# Designing a minibinder against a histidine phosphatase family protein

The target is a histidine phosphatase family protein from Alphaproteobacteria.

Target sequence: MTNMKRLILLRHAAANGAENGLNDRDRALTDIGYAEAGQQAKWLTAHSLIPQYALVSAALRARQTWGVMRKRLLSPPHEYQDALYLAEPGTLLEHVGSLPEQIETAILVAHNPGIEVLSRMLAGDAPNVDAMRDMARGYPTAGIAHFDIETETWEQIAISGVRLSGFARPYNEDD

Starting binder sequence: QSSADELVSRVRKVIRRFRRALKDSGLSKSTKEKFARRFVKKLRRYMREWRREHPDDPEEAEKAVKIAEELLEEFLEEVEQ

Backbone model:
Amino acid sequence: MTNMKRLILLRHAAANGAENGLNDRDRALTDIGYAEAGQQAKWLTAHSLIPQYALVSAALRARQTWGVMRKRLLSPPHEYQDALYLAEPGTLLEHVGSLPEQIETAILVAHNPGIEVLSRMLAGDAPNVDAMRDMARGYPTAGIAHFDIETETWEQIAISGVRLSGFARPYNEDD
Amino acid sequence: QSSADELVSRVRKVIRRFRRALKDSGLSKSTKEKFARRFVKKLRRYMREWRREHPDDPEEAEKAVKIAEELLEEFLEEVEQ
Repeated sequence: MTNMKRLILLRHAAANGAENGLNDRDRALTDIGYAEAGQQAKWLTAHSLIPQYALVSAALRARQTWGVMRKRLLSPPHEYQDALYLAEPGTLLEHVGSLPEQIETAILVAHNPGIEVLSRMLAGDAPNVDAMRDMARGYPTAGIAHFDIETETWEQIAISGVRLSGFARPYNEDD
Repeated sequence: QSSADELVSRVRKVIRRFRRALKDSGLSKSTKEKFARRFVKKLRRYMREWRREHPDDPEEAEKAVKIAEELLEEFLEEVEQ
């Protein structure tokens, strides 16, 4: 058993704005959001970042983001959880910390500002200056931060040696 | 060098990282306070579990948890200013 875990933090892809009578939880991905999710799934595959488990917010836009991505990522087990909807960094961290120890690579699909603050906290003073700088420009929809974590257990992730290994934002073909 | 010293050092480091993340976030004061309070709540739970896992020297473990708790209280007070 290695003492390394890999965590992928994904902000859901672009979604429609608020509308009268529509709960925020029910906002769906735009056409651009679907394209972003597909692009980022290809990026993860190309970088050998295949999750063994996915923790996904129960919000429609997060479920749709994962739905686009899961086939390309070899359809790992996943959970849709109400508790991850607009969750604060502490709640996000708690759910990651509850992952079974045999899971070595996991993805969390959630929302800003929680996902961005958690990613910045985990990055700390990481030596990957380029990823830190890119993430500092903002955490767009479908943005990915991924981390290598020196830990034997997911429970210890908050206080473990964490290394921001990269940051990926979706590309705009026309802009 | 002890596990107690390690706990305090890690909590201090985590607070520093979280303080920076909140500062750089551009979030409202009330949102920063909310995130800080909930984060501290999770750390307190971790510290209680850490104490249970270190029964061989309960006085040293309790001292470490007390120091860590003081760091967390100072952090919350800072955010709420």

All structures and binding effects here are predictions, not measurements, and may be mistaken.

## Trial 1: F39->K

Q: F39, in the binder's second helix, rests against the target's L93 and M121. What happens with F39->K?

A: The variant ranks far worse, and the starting design stays. No reliable bound arrangement emerges, so the lysine's contacts are unknown. The likely cost is placing a charge against hydrophobic side chains, which cannot replace the water around it.

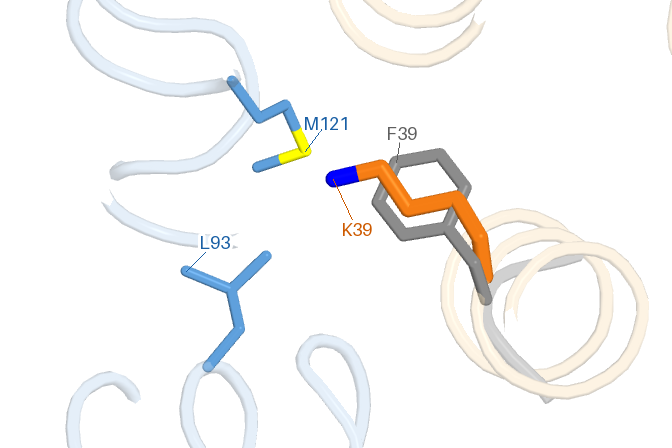
F39->K overlaid on the earlier design's pose, with the old side chain in gray, the new one in orange, and target residues L93 and M121 in blue. These views use one predicted model apiece and draw its polar contacts as dashes; only those that persist from model to model count as bonds in the text.

## Trial 2: F18->K

Q: In the binder's first helix, F18 touches the target's P89 and M121. How does F18->K fare?

A: It comes out behind in the prediction and is dropped. Again the binder cannot be placed with confidence. The nonpolar surface around the target's M121 probably suits a ring better than a charged amine.

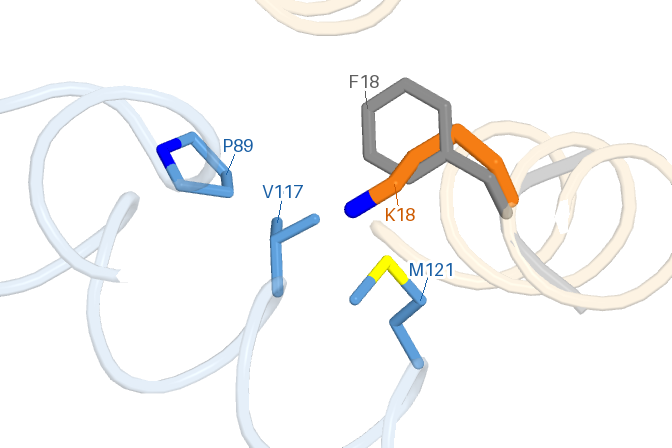
F18->K overlaid on the earlier design's pose, with target residues P89, V117 and M121.

## Trial 3: E49->V

Q: E49, in the binder's second helix, lies near another glutamate, the target's E155. What does E49->V do?

A: It ranks far higher and becomes the best design so far. The valine only grazes E155. Elsewhere, the binder's R10 gains a hydrogen bond to the target's backbone at I159, and the binder's R17 meets the target's M121. Since valine itself makes so little contact, the benefit probably comes from relieving repulsion between negative charges.

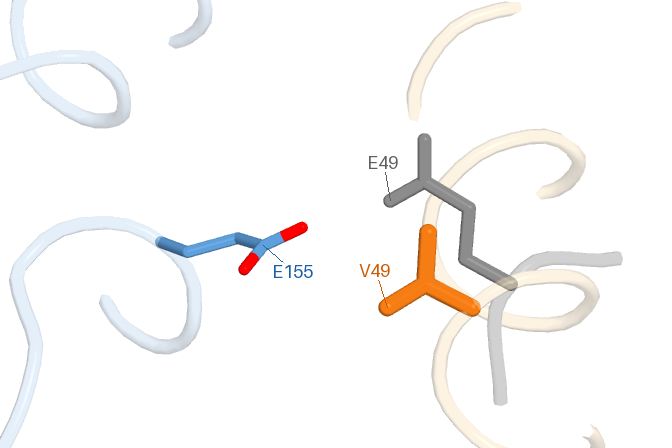
E49->V beside target residue E155.

## Trial 4: F18->M

Q: With V49 in place, the binder's F18 lies against the target's P89, V117 and M121. Where does F18->M, which keeps the position hydrophobic, land?

A: Far behind in the prediction, so F18 stays. Methionine reaches only M121, and although the binder's E53 is no longer close to the target's E155, that does not compensate. Together with the lysine result, this suggests that the site needs a broad, rigid ring, which a slender, flexible chain cannot imitate.

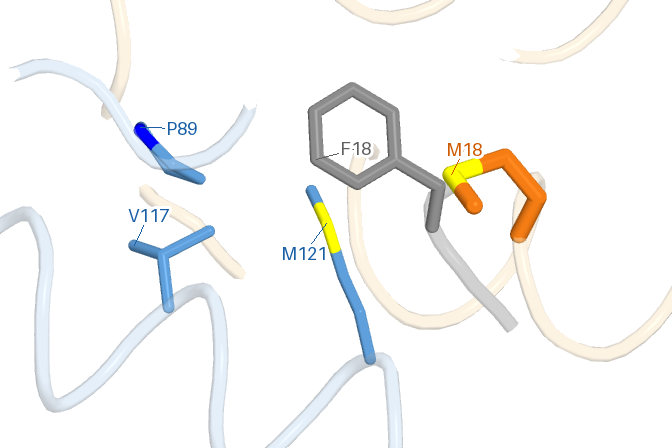
F18->M with target residues P89, V117 and M121.

## Trial 5: K42->Y

Q: K42, in the binder's second helix, touches the target's G90 and E94 and forms a salt bridge with the latter. What follows from K42->Y?

A: The design ranks far better, and Y42 is carried forward. Tyrosine gives up the salt bridge but still touches G90 and E94, and it extends to the target's L93 and A158. The binder's R38 and V49 also settle against the target's T91 and E155, respectively. Covering nonpolar surface with a ring seems to be worth more here than the charge pair.

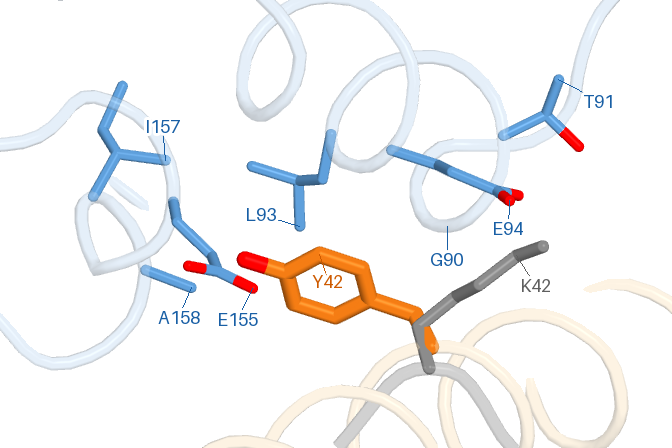
K42->Y among target residues including G90, L93, E94 and A158.

## Trial 6: K13->R

Q: The binder's K13, in the first helix, makes no lasting contact with the target. What is the effect of K13->R?

A: The ranking is essentially unchanged, and K13 remains. Arginine finds no consistent partner either, so the exchange of positive side chains presumably leaves the interface as it was.

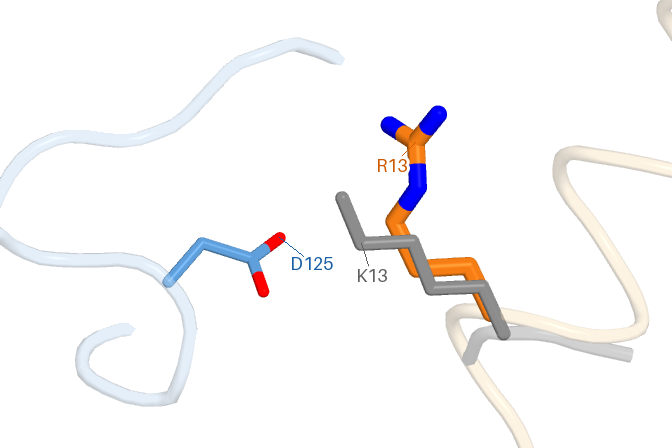
K13->R, shown with target residue D125.

## Trial 7: R17->W

Q: One turn along that helix, the binder's R17 leans on the target's M121 and G124. How does R17->W compare?

A: It ranks far lower and is set aside. Tryptophan keeps those contacts and also touches and hydrogen-bonds to the target's D125, while the binder's F18 picks up the target's V117. These contacts do not explain the result. Losing a positive charge near the acidic D125 is one possible cause.

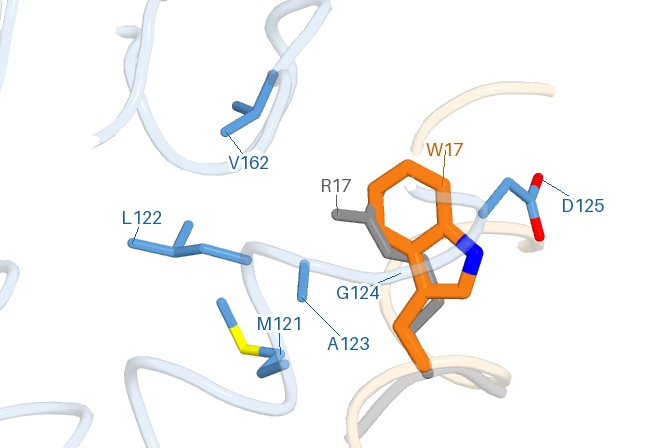
R17->W with target residues including M121, G124 and D125.

## Trial 8: R45->Y

Q: R45, in the binder's second helix, forms a salt bridge with the target's E94. What comes of R45->Y?

A: The variant ranks worse, so R45 is retained. Tyrosine hydrogen-bonds to the target's E155 instead. That bond probably does not make up for the lost charge pairing on this acidic stretch of the target.

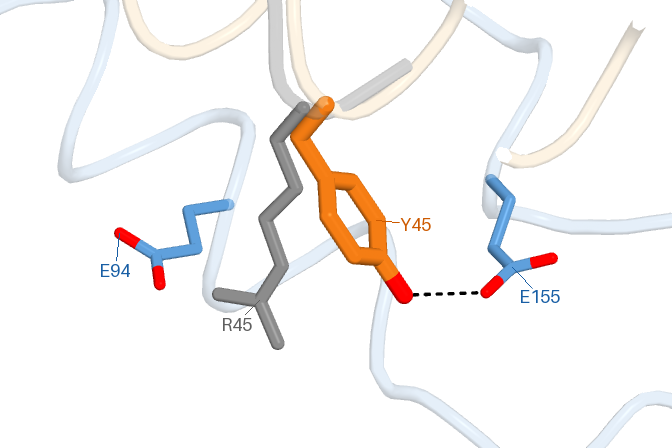
R45->Y with target residues E94 and E155.

## Trial 9: R45->K

Q: Suppose the same binder arginine, paired with the target's E94, undergoes R45->K. What then?

A: The two designs come out about level, and R45 stays. Lysine preserves the salt bridge to E94. Set beside the tyrosine result, this suggests that the positive charge matters more than the group that carries it.

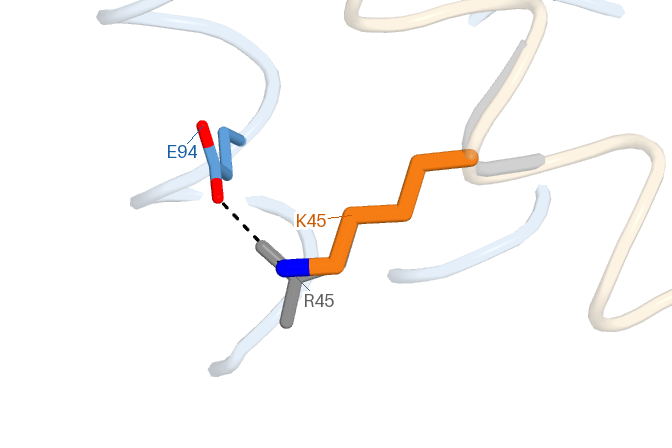
R45->K beside target residue E94.

## Trial 10: V49->H

Q: In the best design so far, V49 of the second helix rests on the target's E155. How does V49->H rank?

A: About the same, so valine is kept. Histidine touches E155 and adds a hydrogen bond to it, with no clear benefit. Valine and histidine differ greatly in shape and polarity, which supports the idea that the earlier gain came from removing the binder's negative charge.

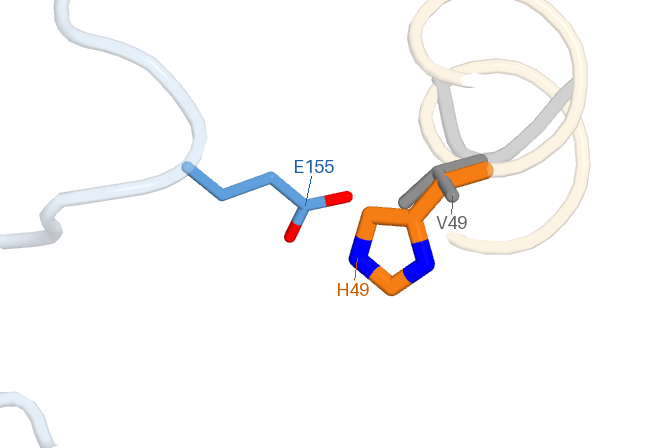
V49->H beside target residue E155.

## Trial 11: F35->Y

Q: The binder's F35, in the second helix, nestles among the target's E88, P89, P113, G114 and V117. What does adding a hydroxyl through F35->Y do?

A: The ranking hardly moves, and F35 remains. Tyrosine has the same neighbors and adds a hydrogen bond to the backbone of G114. The ring probably does the work, with the new bond roughly repaying the cost of taking the hydroxyl out of water.

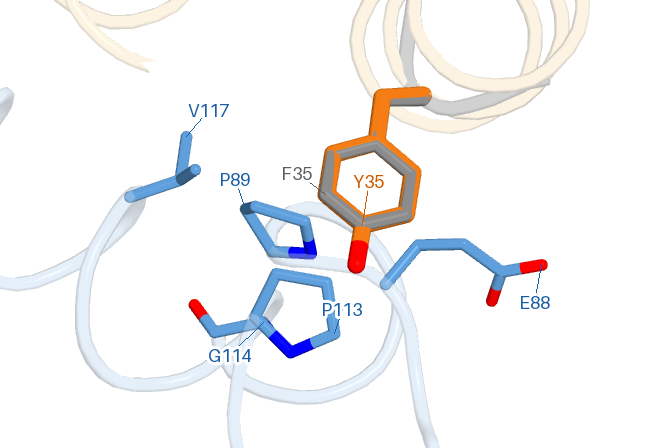
F35->Y among target residues E88, P89, P113, G114 and V117.

## Trial 12: R38->N and F39->Y

Q: In the binder's second helix, R38 touches the target's E88, G90 and T91, with a hydrogen bond to T91 and a salt bridge to E94. Its neighbor F39 lies on the target's L93 and M121. What happens when R38->N and F39->Y come together?

A: The pair comes out ahead in the prediction, and both substitutions join the best design so far. N38 loses the salt bridge but stays against E88 and G90, keeps a hydrogen bond to T91, and adds bonds to the backbone of G90 and T91. Y39 keeps the phenylalanine's partners.

Other binder residues adjust. V14 shifts from the target's I159 to M121, F18 gains the target's V117, Y42 hydrogen-bonds to the target's backbone at A158, and Y46 leaves the target's Q156. A short amide gripping the backbone at the start of a target helix is a plausible benefit, but neither substitution is tested alone, so neither can take the credit.

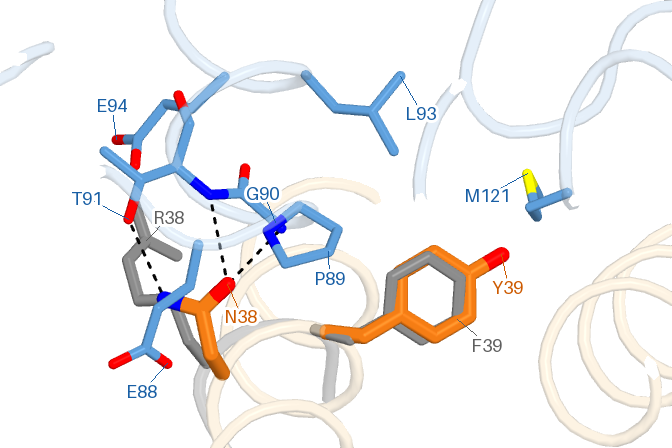
R38->N and F39->Y with target residues including E88, G90, T91, L93, E94 and M121.

## Trial 13: R45->K

Q: Now that the binder carries N38 and Y39, its R45 both lies against the target's E94 and forms a salt bridge with it. How does R45->K fare in this setting?

A: It ranks neither clearly higher nor lower, and arginine stays. Lysine again holds the salt bridge, and the binder's R20 gains one with the target's D125. As before, either positive side chain appears to serve.

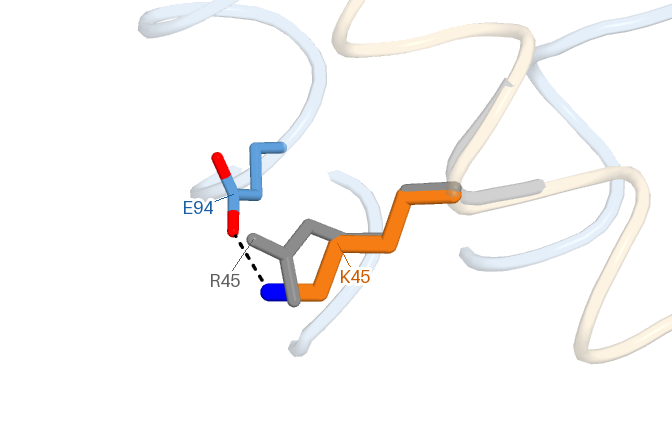
R45->K with target residue E94.

## Trial 14: Y46->D

Q: Y46, in the binder's second helix, lies across the target's E155, A158 and I159. What is the result of Y46->D?

A: The variant comes out far behind in the prediction and is discarded. Aspartate trades that packing for a contact with the target's Q156 and a hydrogen bond to the backbone of A158. The binder's R17, Y39 and V49 gain contacts with the target's M121, P89 and Q156, respectively, but its V14 leaves M121 and its Y42 loses the bond to A158. The likely trouble is that a large ring disappears while a negative charge arrives near E155.

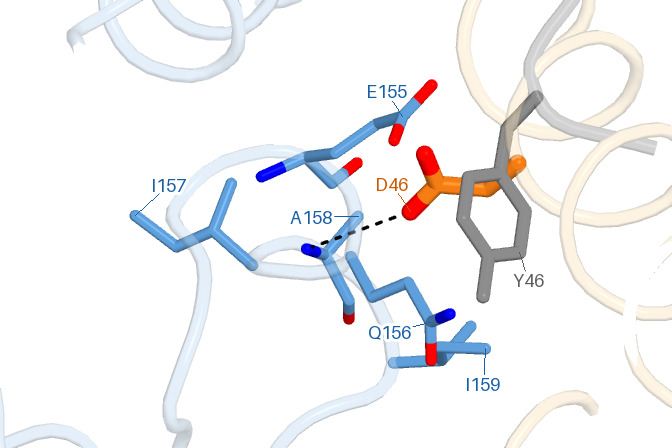
Y46->D with target residues E155, Q156, I157, A158 and I159.

## Trial 15: N38->Y and Y46->I

Q: The binder's N38 touches the target's E88 and G90 and hydrogen-bonds to G90 and T91, while the binder's Y46 covers the target's E155, A158 and I159. What do N38->Y and Y46->I do together?

A: This combination ranks lower, and neither substitution is kept. Y38 touches only E88, without the hydrogen bonds, and I46 retains E155 and I159 but misses A158. The binder's R45 gains a salt bridge to E155, while its V14 loses the target's M121 and its F18 loses the target's P89 and V117. Lost hydrogen bonds and looser packing may both contribute, and the effects of the two substitutions cannot be separated.

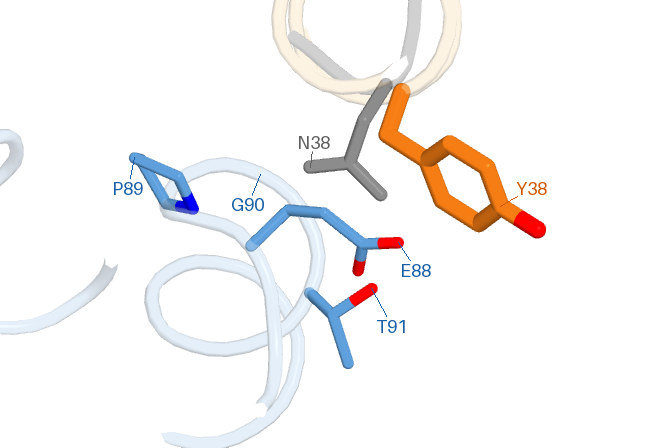
N38->Y with target residues E88, P89, G90 and T91.

## Trial 16: L27->Y

Q: L27, in the loop between the binder's first and second helices, touches the target's P113. What does L27->Y change?

A: The variant ranks about even with the best design so far, and leucine stays. Tyrosine keeps P113, reaches the target's E116 and V117, and hydrogen-bonds to E116. The contacts do not reveal why this wider reach brings no clear gain.

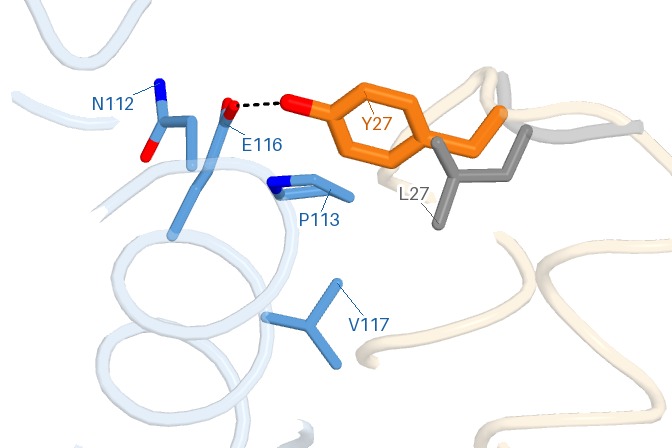
L27->Y with target residues N112, P113, E116 and V117.

## What the predictions favor

The best design overall carries R38->N, F39->Y, K42->Y and E49->V. It ranks far better than the starting design, and its interface is predicted with confidence.

Final binder sequence: QSSADELVSRVRKVIRRFRRALKDSGLSKSTKEKFARNYVKYLRRYMRVWRREHPDDPEEAEKAVKIAEELLEEFLEEVEQ

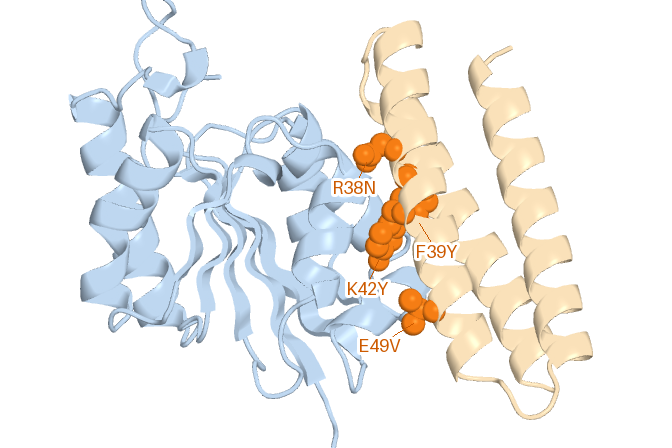
The whole final complex, with the target in pale blue, the binder in pale orange, and side chains that differ from the start as orange spheres.

The predictions favor aromatic side chains over the target's nonpolar surface. The binder's F18 covers the target's P89, V117 and M121, and a ring at binder position 39 covers L93 and M121. Either phenylalanine or tyrosine serves at position 35, beside the target's P113 and G114. Tyrosines at binder positions 42 and 46 extend the packing toward the target's A158 and I159.

Around this core, the predictions favor side chains that suit the target's acidic residues. Binder position 45 takes arginine or lysine opposite E94, position 49 does better with valine or histidine than with glutamate opposite E155, and position 17 does better with arginine than with tryptophan near D125. Asparagine at 38, bonded to the target's backbone, is favored in combination with tyrosine at 39.

The changes to avoid, by these predictions, are lysine at binder positions 18 or 39, an acid near the target's E155, and the loss of a core ring, even to hydrophobic methionine at 18. Extra hydrogen bonds at positions 27, 35 and 49 bring no clear advantage, so predicted binding appears to depend more on well-fitted rings and compatible charges.